The site on this MazF family toxin from Veillonellaceae poses a problem of mixed chemistry. Lysines and arginines share the surface with acidic, aromatic and aliphatic residues, so a binder must accommodate both signs of charge as well as nonpolar groups.

Target sequence: MNNWEIWWANVKFEDCEQVECRPVLVVDQRISYILSFKITSHSARKRYFGEYEIVQWQAAGLEKPSVVRLSKRLELQESDFVGRMGSLSDSDIMAIRSLLSFYNIE

Starting nanobody (VHH) sequence: QVQLVESGGGLVQPGGSLRLSCAASGFTVSSAEMTWVRQAPGKGPEWIADIYPDGDIYRDDSTKGRFTISRDNAKNTLYLQMTSLKPEDTALYYCTAEEDYPPGKYSYKEYRGPGTQVTVSS

Modelled complex:
Amino acid sequence: MNNWEIWWANVKFEDCEQVECRPVLVVDQRISYILSFKITSHSARKRYFGEYEIVQWQAAGLEKPSVVRLSKRLELQESDFVGRMGSLSDSDIMAIRSLLSFYNIE
Amino acid sequence: QVQLVESGGGLVQPGGSLRLSCAASGFTVSSAEMTWVRQAPGKGPEWIADIYPDGDIYRDDSTKGRFTISRDNAKNTLYLQMTSLKPEDTALYYCTAEEDYPPGKYSYKEYRGPGTQVTVSS
């Protein structure tokens, strides 16, 4: 997998063996984890920070208009990824990079 | 320790109503993003509704005319009021809780209950 790709990933719940298979945005491949962010087809939460509505969602491989939630940071392992959906267009990447910098998200 | 326990499911005829409860312990429901989700056999999870600490509610269009999310802060309990139930509403219904704090260098935590079965059948 590469940065700025969208993948189906198993995201674990705390204190149980259940997972939720959901779209995530891969942002950075770190030494001990893959920095990722939650993607949802839920409406953007207008009063909350970090809600980025993907402009070119269809070109990125999503079936519905979708939101990257930069408030929902994930540290995933390679084994958590199930299948590739696609990658963001350059304009969406530039917008998200700007938001990550603005919010000081590491 | 965070715990979520759902109740109120069961067998109901089409057109009927049910109120599901999600009793929370180990945290205050008004301080978390609370969600109802359902999952039918052989299908992926389907989001129903969220209620946020400030009271904002977001609902999936397919059920928003029939299903209403609410909470009772005094009882530390989340509710889903379901009306006009249909056979396609048959599923395991569970609640989730997500921590609502600014992003940092740590992952957010998400919790779910074991769920309560709703079966809509003649």
């Amino acid at each position: 997998m590469n940065n700025w790709e969208i993948w189906w990933a198993n995201v674990k719940f705390e204190d149980c063996e259940q997972v939720e298979c959901r779209p995530v945005l891969v942002v950075d491949q770190r030494i001990s984890y893959i920095l990722s962010f939650k993607i949802t087809s839920h409406s953007a939460r207008k009063r909350y920070f970090g809600e980025y509505e993907i402009v070119q969602w269809q070109a990125a491989g999503l079936e519905k208009p979708s939101v990257v939630r930069l408030s929902k940071r994930l540290e995933l392992q390679e084994s958590d990824f199930v299948g590739r959906m696609g990658s963001l267009s350059d304009s969406d990447i530039m917008a998200i990079r700007s938001l990550l910098s603005f919010y000081n998200i590491e | 320790q965070v715990q979520l326990v759902e109740s109120g499911g069961g067998l109901v005829q089409p057109g009927g109503s049910l109120r599901l409860s999600c009793a929370a312990s180990g945290f205050t429901v008004s301080s978390a993003e609370m969600t109802w989700v359902r999952q039918a056999p052989g299908k992926g999870p389907e989001w129903i509704a969220d209620i946020y600490p400030d009271g904002d509610i977001y609902r999936d269009d397919s059920t928003k005319g029939r299903f209403t999310i609410s909470r009772d802060n005094a009882k530390n309990t989340l509710y889903l009021q379901m009306t006009s139930l249909k056979p396609e509403d048959t599923a395991l219904y569970y609640c989730t809780a997500e921590e609502d704090y600014p992003p940092g260098k740590y992952s957010y935590k998400e919790y779910r209950g074991p769920g309560t079965q709703v079966t809509v059948s003649s």

Numbering is sequential along each chain and follows no antibody scheme. All structures and outcomes are computational predictions assessed at the interface, not measurements.

Initially, binder Glu33, Asp56 and Glu98 form salt bridges with basic target residues, while the CDR3 loop contacts target Phe13, Glu14 and the stretch from Lys72 to Glu75.

## Step 1

With phenylalanine in place of Gly104, serine in place of Lys105, valine in place of Tyr108 and leucine in place of Glu110, the predicted effect on affinity is strongly detrimental. Binder Tyr108 originally lies against target Lys72 and Leu74. The variant has no reliable pose, and no single mutation can be blamed. The starting design remains the running best.

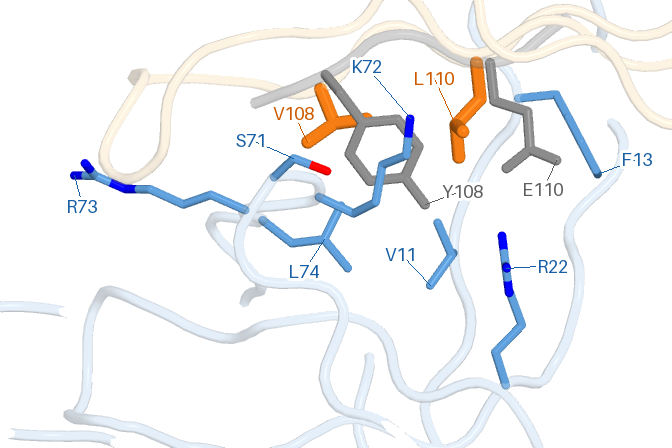
Valine at 108 and leucine at 110 near target Phe13, Lys72 and Leu74, with old side chains gray, new ones orange and target residues blue. Throughout, dashed lines are the polar contacts of just the one model drawn; a bond that most other predictions lack is treated as absent in the text.

## Step 2

Putting phenylalanine in place of Tyr108 should make predicted binding much weaker. Only a hydroxyl is removed from the ring that meets target Lys72 and Leu74, yet the pose becomes uncertain. Tyrosine's hydrogen bond to target Arg73 runs through the backbone, so the contacts do not explain the loss.

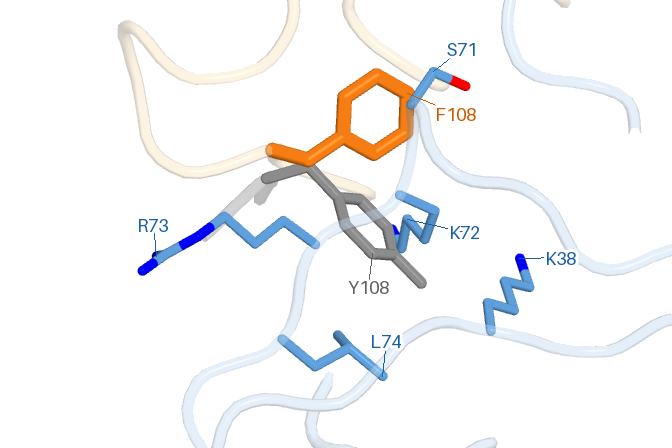
Phenylalanine in place of Tyr108, with target Lys72, Arg73 and Leu74.

## Step 3

With glutamate in place of Pro53, isoleucine in place of Gly104 and phenylalanine in place of Tyr111, modelled engagement with the target likely fades. Binder Pro53 and Gly104 only graze target Tyr48 and Arg73, respectively, whereas binder Tyr111 rests on target Glu14. Without a dependable new pose, the cause stays unresolved.

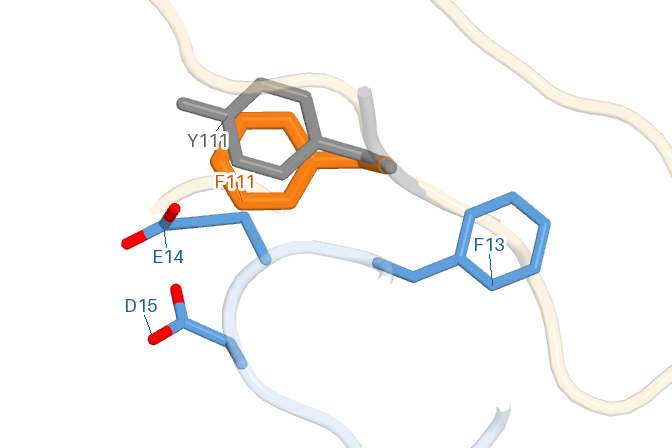
Phenylalanine in place of Tyr111, overlaid on the earlier pose near target Glu14 and Asp15.

## Step 4

For glutamine in place of Tyr58, isoleucine in place of Pro102, tryptophan in place of Ser107 and leucine in place of Tyr108, the computed effect on affinity is strongly detrimental. The variant cannot be placed with confidence. Losing the rings that cover target Arg45, Lys72 and Leu74 may contribute, as may losing serine's hydrogen bond to the target Glu75 backbone.

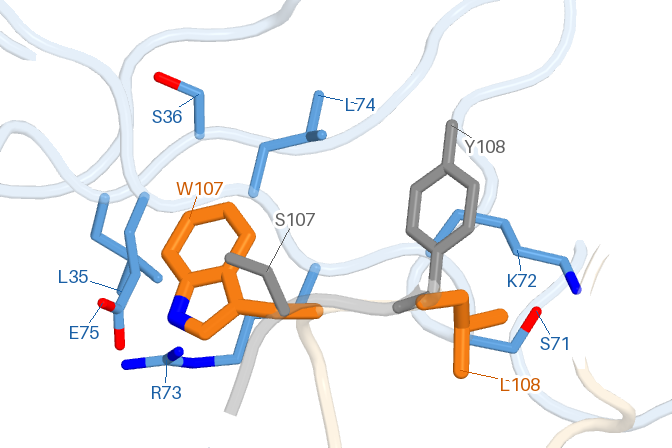
Tryptophan at 107 and leucine at 108, overlaid on the earlier pose near target Lys72 to Glu75.

## Step 5

Introducing tyrosine in place of Thr96 should make modelled binding much weaker. Threonine sits against target Phe13, and no reliable pose emerges after the mutation. The space there may be too small for an aromatic ring.

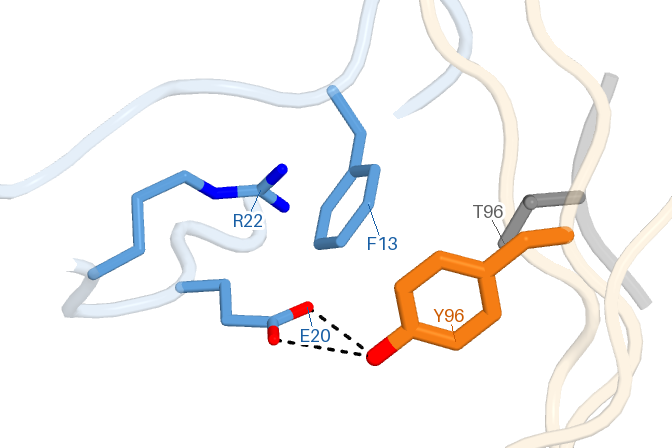
Tyrosine in place of Thr96, with target Phe13, Glu20 and Arg22.

## Step 6

With glutamate in place of Asp54, phenylalanine in place of Tyr108 and leucine in place of Tyr111, engagement is expected to fade sharply. Binder Asp54 originally hydrogen-bonds to target Tyr48, and the new contacts are uncertain. The mutation at 108 is damaging alone in this background, so little can be inferred about the others.

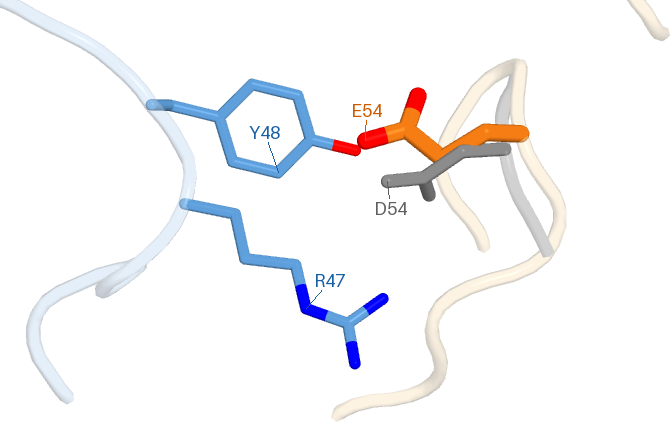
Glutamate in place of Asp54, overlaid on the earlier pose near target Arg47 and Tyr48.

## Step 7

For phenylalanine in place of Pro53, glutamine in place of both Ser107 and Tyr108, and arginine in place of Lys109, the predicted effect on affinity is detrimental. The nanobody docks differently. Its Phe53 meets target Phe13 and Arg22, its Gln108 hydrogen-bonds to target Ser41, and positions 107 and 109 lose steady contact. The new interactions apparently do not compensate for the original arrangement.

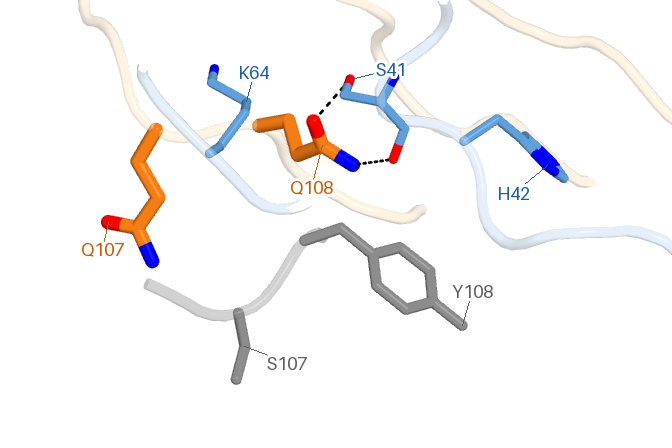
Glutamines at 107 and 108 near target Ser41 and His42, with the old binder overlaid on the new pose.

## Step 8

Putting aspartate in place of Glu99, threonine in place of Ser107 and leucine in place of Glu110 should make predicted binding much tighter. Binder Glu110 holds a negative charge near target Glu20. Leucine instead nestles against that residue, keeping the contact with target Phe13 and the backbone hydrogen bond to target Glu14.

Relief of repulsion is a plausible cause, though the mutations are not separated here. Binder Thr107 trades serine's hydrogen bond for contact with target Leu74, position 99 lets go of target Lys72, and binder Glu33 gains a salt bridge to target Lys38. This variant becomes the running best.

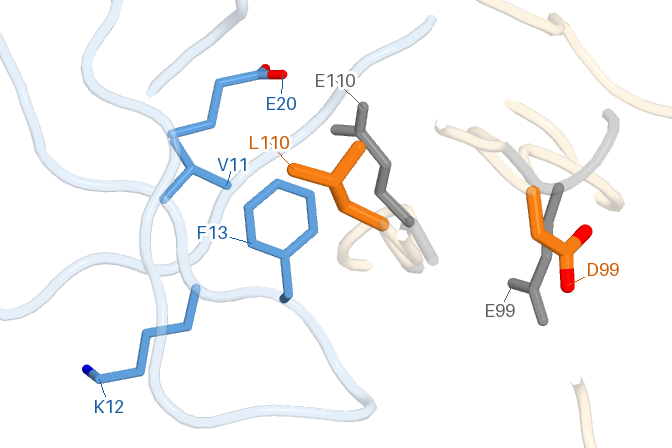
Leucine at 110 and aspartate at 99, with target Val11, Phe13 and Glu20.

## Step 9

With isoleucine in place of Asp99, aspartate in place of Tyr101, lysine in place of Pro103 and alanine in place of Lys105, modelled engagement likely intensifies. None of the new residues makes substantial contact, and proline's contact with target Phe49 disappears.

The benefit may be indirect. Binder Tyr106 now meets target Phe49, while binder Asp54 and Asp56 gain a hydrogen bond to target Tyr48 and a salt bridge to target Arg47, respectively. Binder Asp100, however, loses its bridge to target Arg45. All four mutations join the running best.

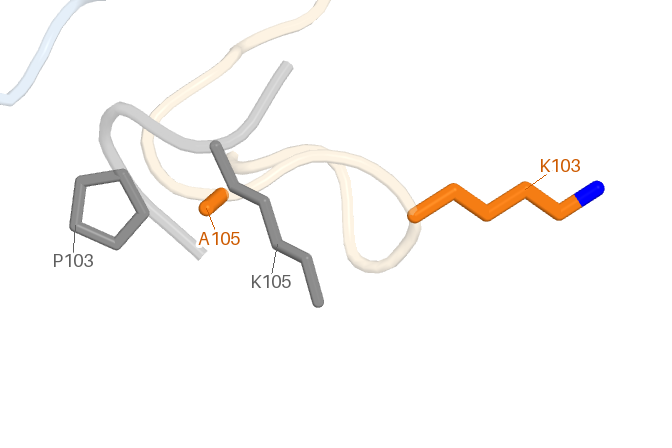
Lysine at 103 and alanine at 105, with the old binder overlaid on the new pose and no target residue close enough to draw.

## Step 10

For lysine in place of Ala105, aspartate in place of Thr107 and glutamate in place of Leu110, the expected effect on affinity is strongly detrimental. Positions 105 and 107 gain backbone hydrogen bonds to target Glu75 and Arg73, respectively. Position 110 gives up packing against target Val11 and Glu20 and returns a negative charge beside the latter, which may outweigh those gains.

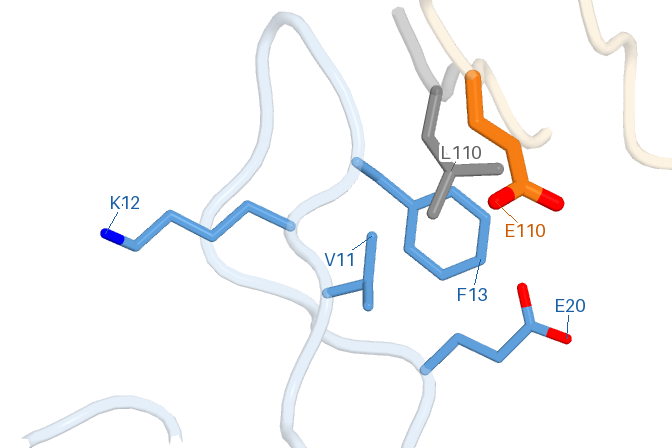
Glutamate in place of Leu110, with target Val11, Phe13 and Glu20.

## Step 11

Introducing proline in place of Ala105, phenylalanine in place of both Tyr106 and Tyr108, and glutamate in place of Leu110 should make computed binding much weaker. Proline makes no steady contact, and both phenylalanines preserve the tyrosines' contacts, so the hydroxyl at 108 is not always needed for a pose. Glutamate again approaches target Glu20 and is a likely contributor.

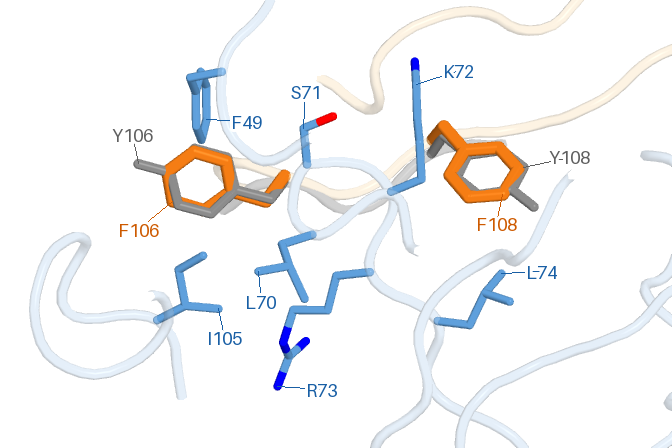
Phenylalanines at 106 and 108, with target Phe49, Ser71, Lys72, Leu74 and Ile105.

## Step 12

With tyrosine in place of Asp54, arginine in place of Lys109 and tyrosine in place of Leu110, engagement is predicted to fade sharply. No trustworthy pose results. The mutations remove an acid paired with target Arg45 and Arg47, alter the residue against target Glu14 and may crowd leucine's niche. Any of these could matter.

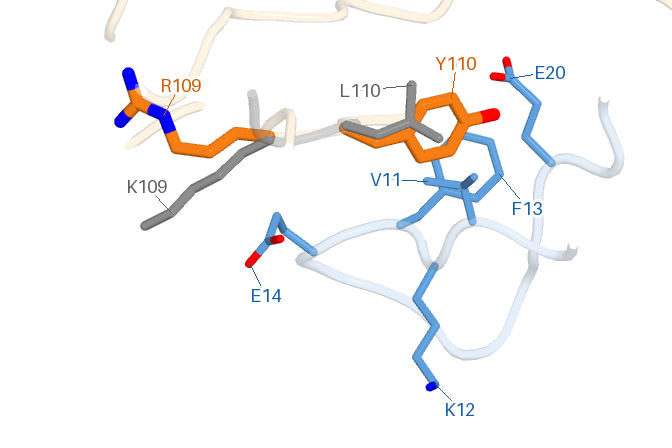
Arginine at 109 and tyrosine at 110, overlaid on the earlier pose near target Phe13, Glu14 and Glu20.

## Step 13

For glutamate in place of Leu110 alone, the predicted effect on affinity is strongly detrimental. Contact with target Phe13 and the backbone bond to target Glu14 survive, but packing against target Val11 and Glu20 gives way to neighbouring like charges. This isolates position 110 and suggests that leucine helps by covering nonpolar surface without repelling target Glu20. Step 1 shows that it cannot offset every accompanying mutation.

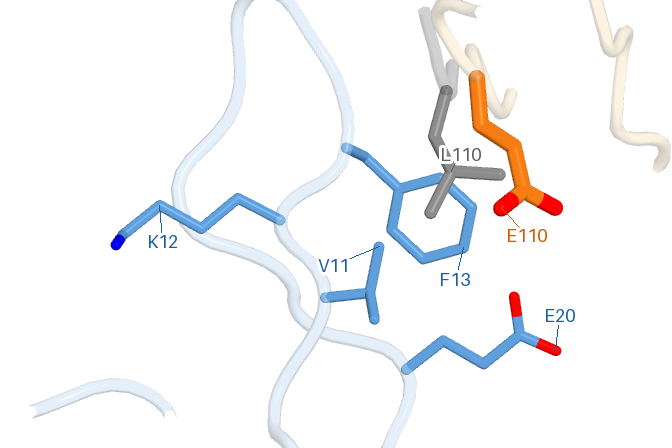
Glutamate in place of Leu110, with target Val11, Lys12, Phe13 and Glu20.

## Step 14

Putting glutamate in place of Ile99, alanine in place of Thr107 and valine in place of Tyr108 should make modelled binding much weaker. Binder Ile99 has no steady partner, but the other two residues cover target Lys72, Arg73 and Leu74. Smaller side chains may leave that stretch poorly packed, although the new pose is too uncertain to confirm this.

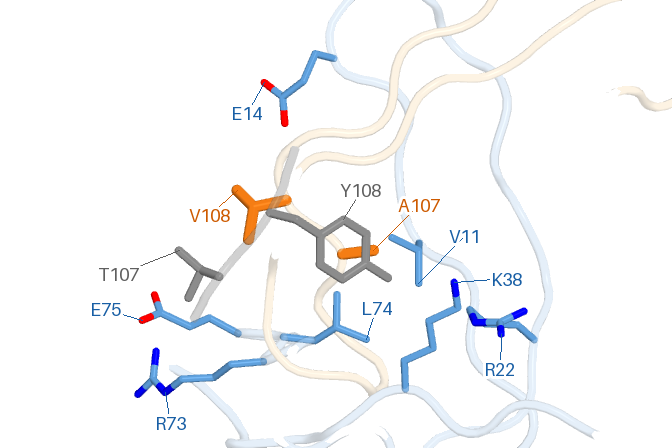
Alanine at 107 and valine at 108, overlaid on the earlier pose near target Arg73 and Leu74.

## Step 15

With alanine in place of Tyr111, computed engagement likely fades sharply. The ring lies against target Glu14 and Asp15, which alanine only brushes. The pose shifts, and binder Tyr106 loses its contacts with target Phe49, Ser71 and Arg73. The tyrosine at 111 therefore appears to help position the wider CDR3 loop.

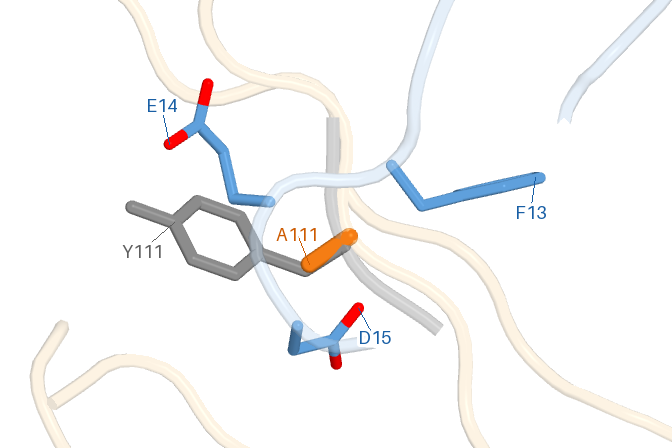
Alanine in place of Tyr111, with target Phe13, Glu14 and Asp15.

## Step 16

For glutamine in place of Gly104, the predicted effect on affinity is beneficial. Glycine makes no steady contact, whereas glutamine reaches target Arg73 and lies against it. A long, neutral, polar side chain plausibly adds contact without repelling the arginine. The mutation joins the running best.

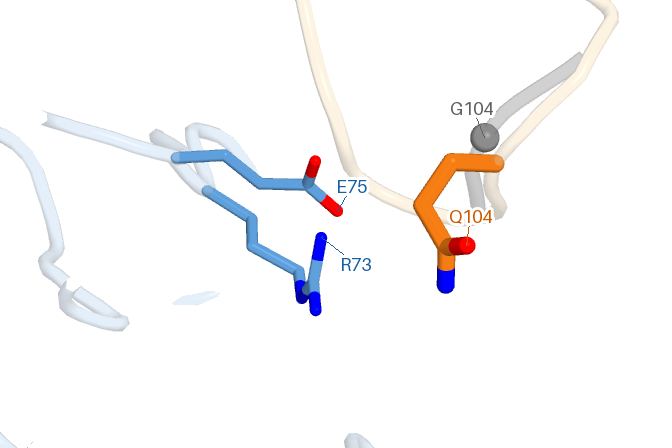
Glutamine in place of Gly104, with target Arg73 and Glu75.

## Step 17

Introducing tyrosine in place of Lys109 should make predicted binding much weaker. Lysine rests against target Glu14, and the variant has no dependable pose. A flexible, positive side chain may suit this acidic neighbour better than a bulky ring, although no salt bridge is modelled.

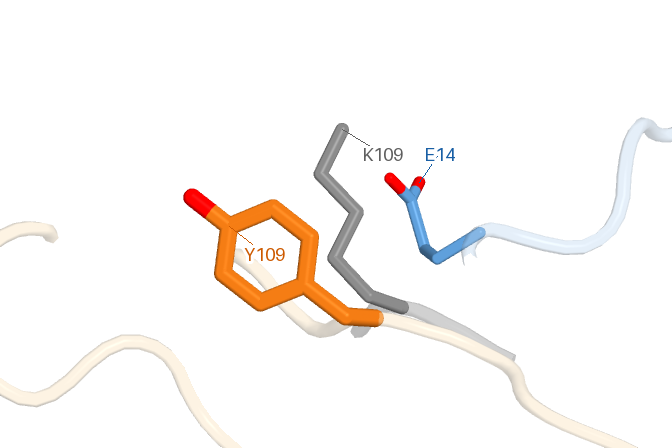
Tyrosine in place of Lys109, with target Glu14.

## Step 18

With leucine in place of both Asp101 and Thr107, and valine in place of Tyr108, engagement is expected to fade sharply. Binder Asp101 has no steady contact, but threonine hydrogen-bonds to target Arg73 and tyrosine covers target Lys72 and Leu74. Losing these interactions may explain why the variant cannot be placed reliably.

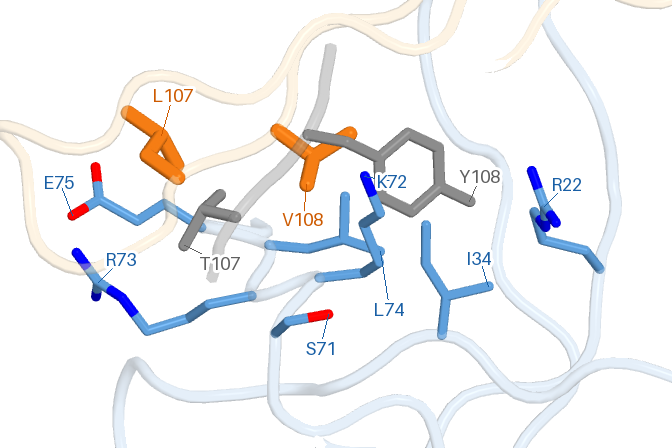
Leucine at 107 and valine at 108, with target Lys72, Arg73 and Leu74.

## The final design and the target's preferences

The overall best is the design from step 16, predicted to bind far better than the start. Its new residues are Ile99, Asp101, Lys103, Gln104, Ala105, Thr107 and Leu110.

Final sequence: QVQLVESGGGLVQPGGSLRLSCAASGFTVSSAEMTWVRQAPGKGPEWIADIYPDGDIYRDDSTKGRFTISRDNAKNTLYLQMTSLKPEDTALYYCTAEIDDPKQAYTYKLYRGPGTQVTVSS

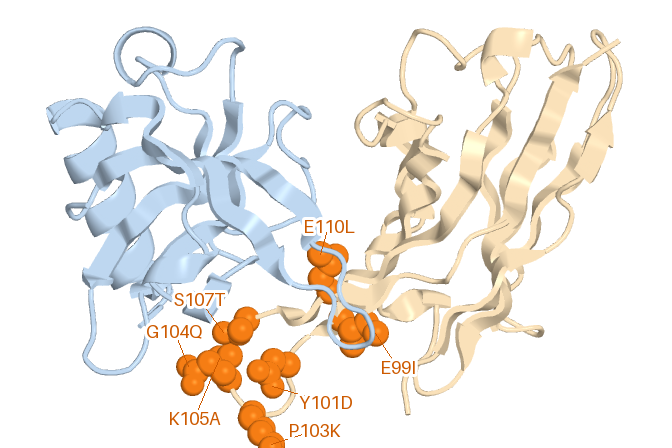
The final complex, with the target pale blue, the binder pale orange and side chains that differ from the start as orange spheres.

The predictions favor a CDR3 that spans two target patches. At the first, binder position 110 does best with a nonpolar leucine against target Val11, Phe13 and Glu20, supported by a compact threonine at 96, lysine at 109 and tyrosine at 111. At the second, binder Gln104 and Thr107 offer neutral polar side chains to target Arg73, while binder Tyr106 and Tyr108 lay rings against target Phe49, Lys72 and Leu74. Binder Glu33 and Glu98 pair with target Lys38 and Lys72, and binder Asp54 hydrogen-bonds to target Tyr48, though none of these acids is tested alone.

The predictions disfavor a negative charge at binder position 110, a bulky ring at 96 or 109, and truncation at 111. They also favor keeping Tyr108, since every variant that replaces it fares worse, although only phenylalanine is tested in isolation.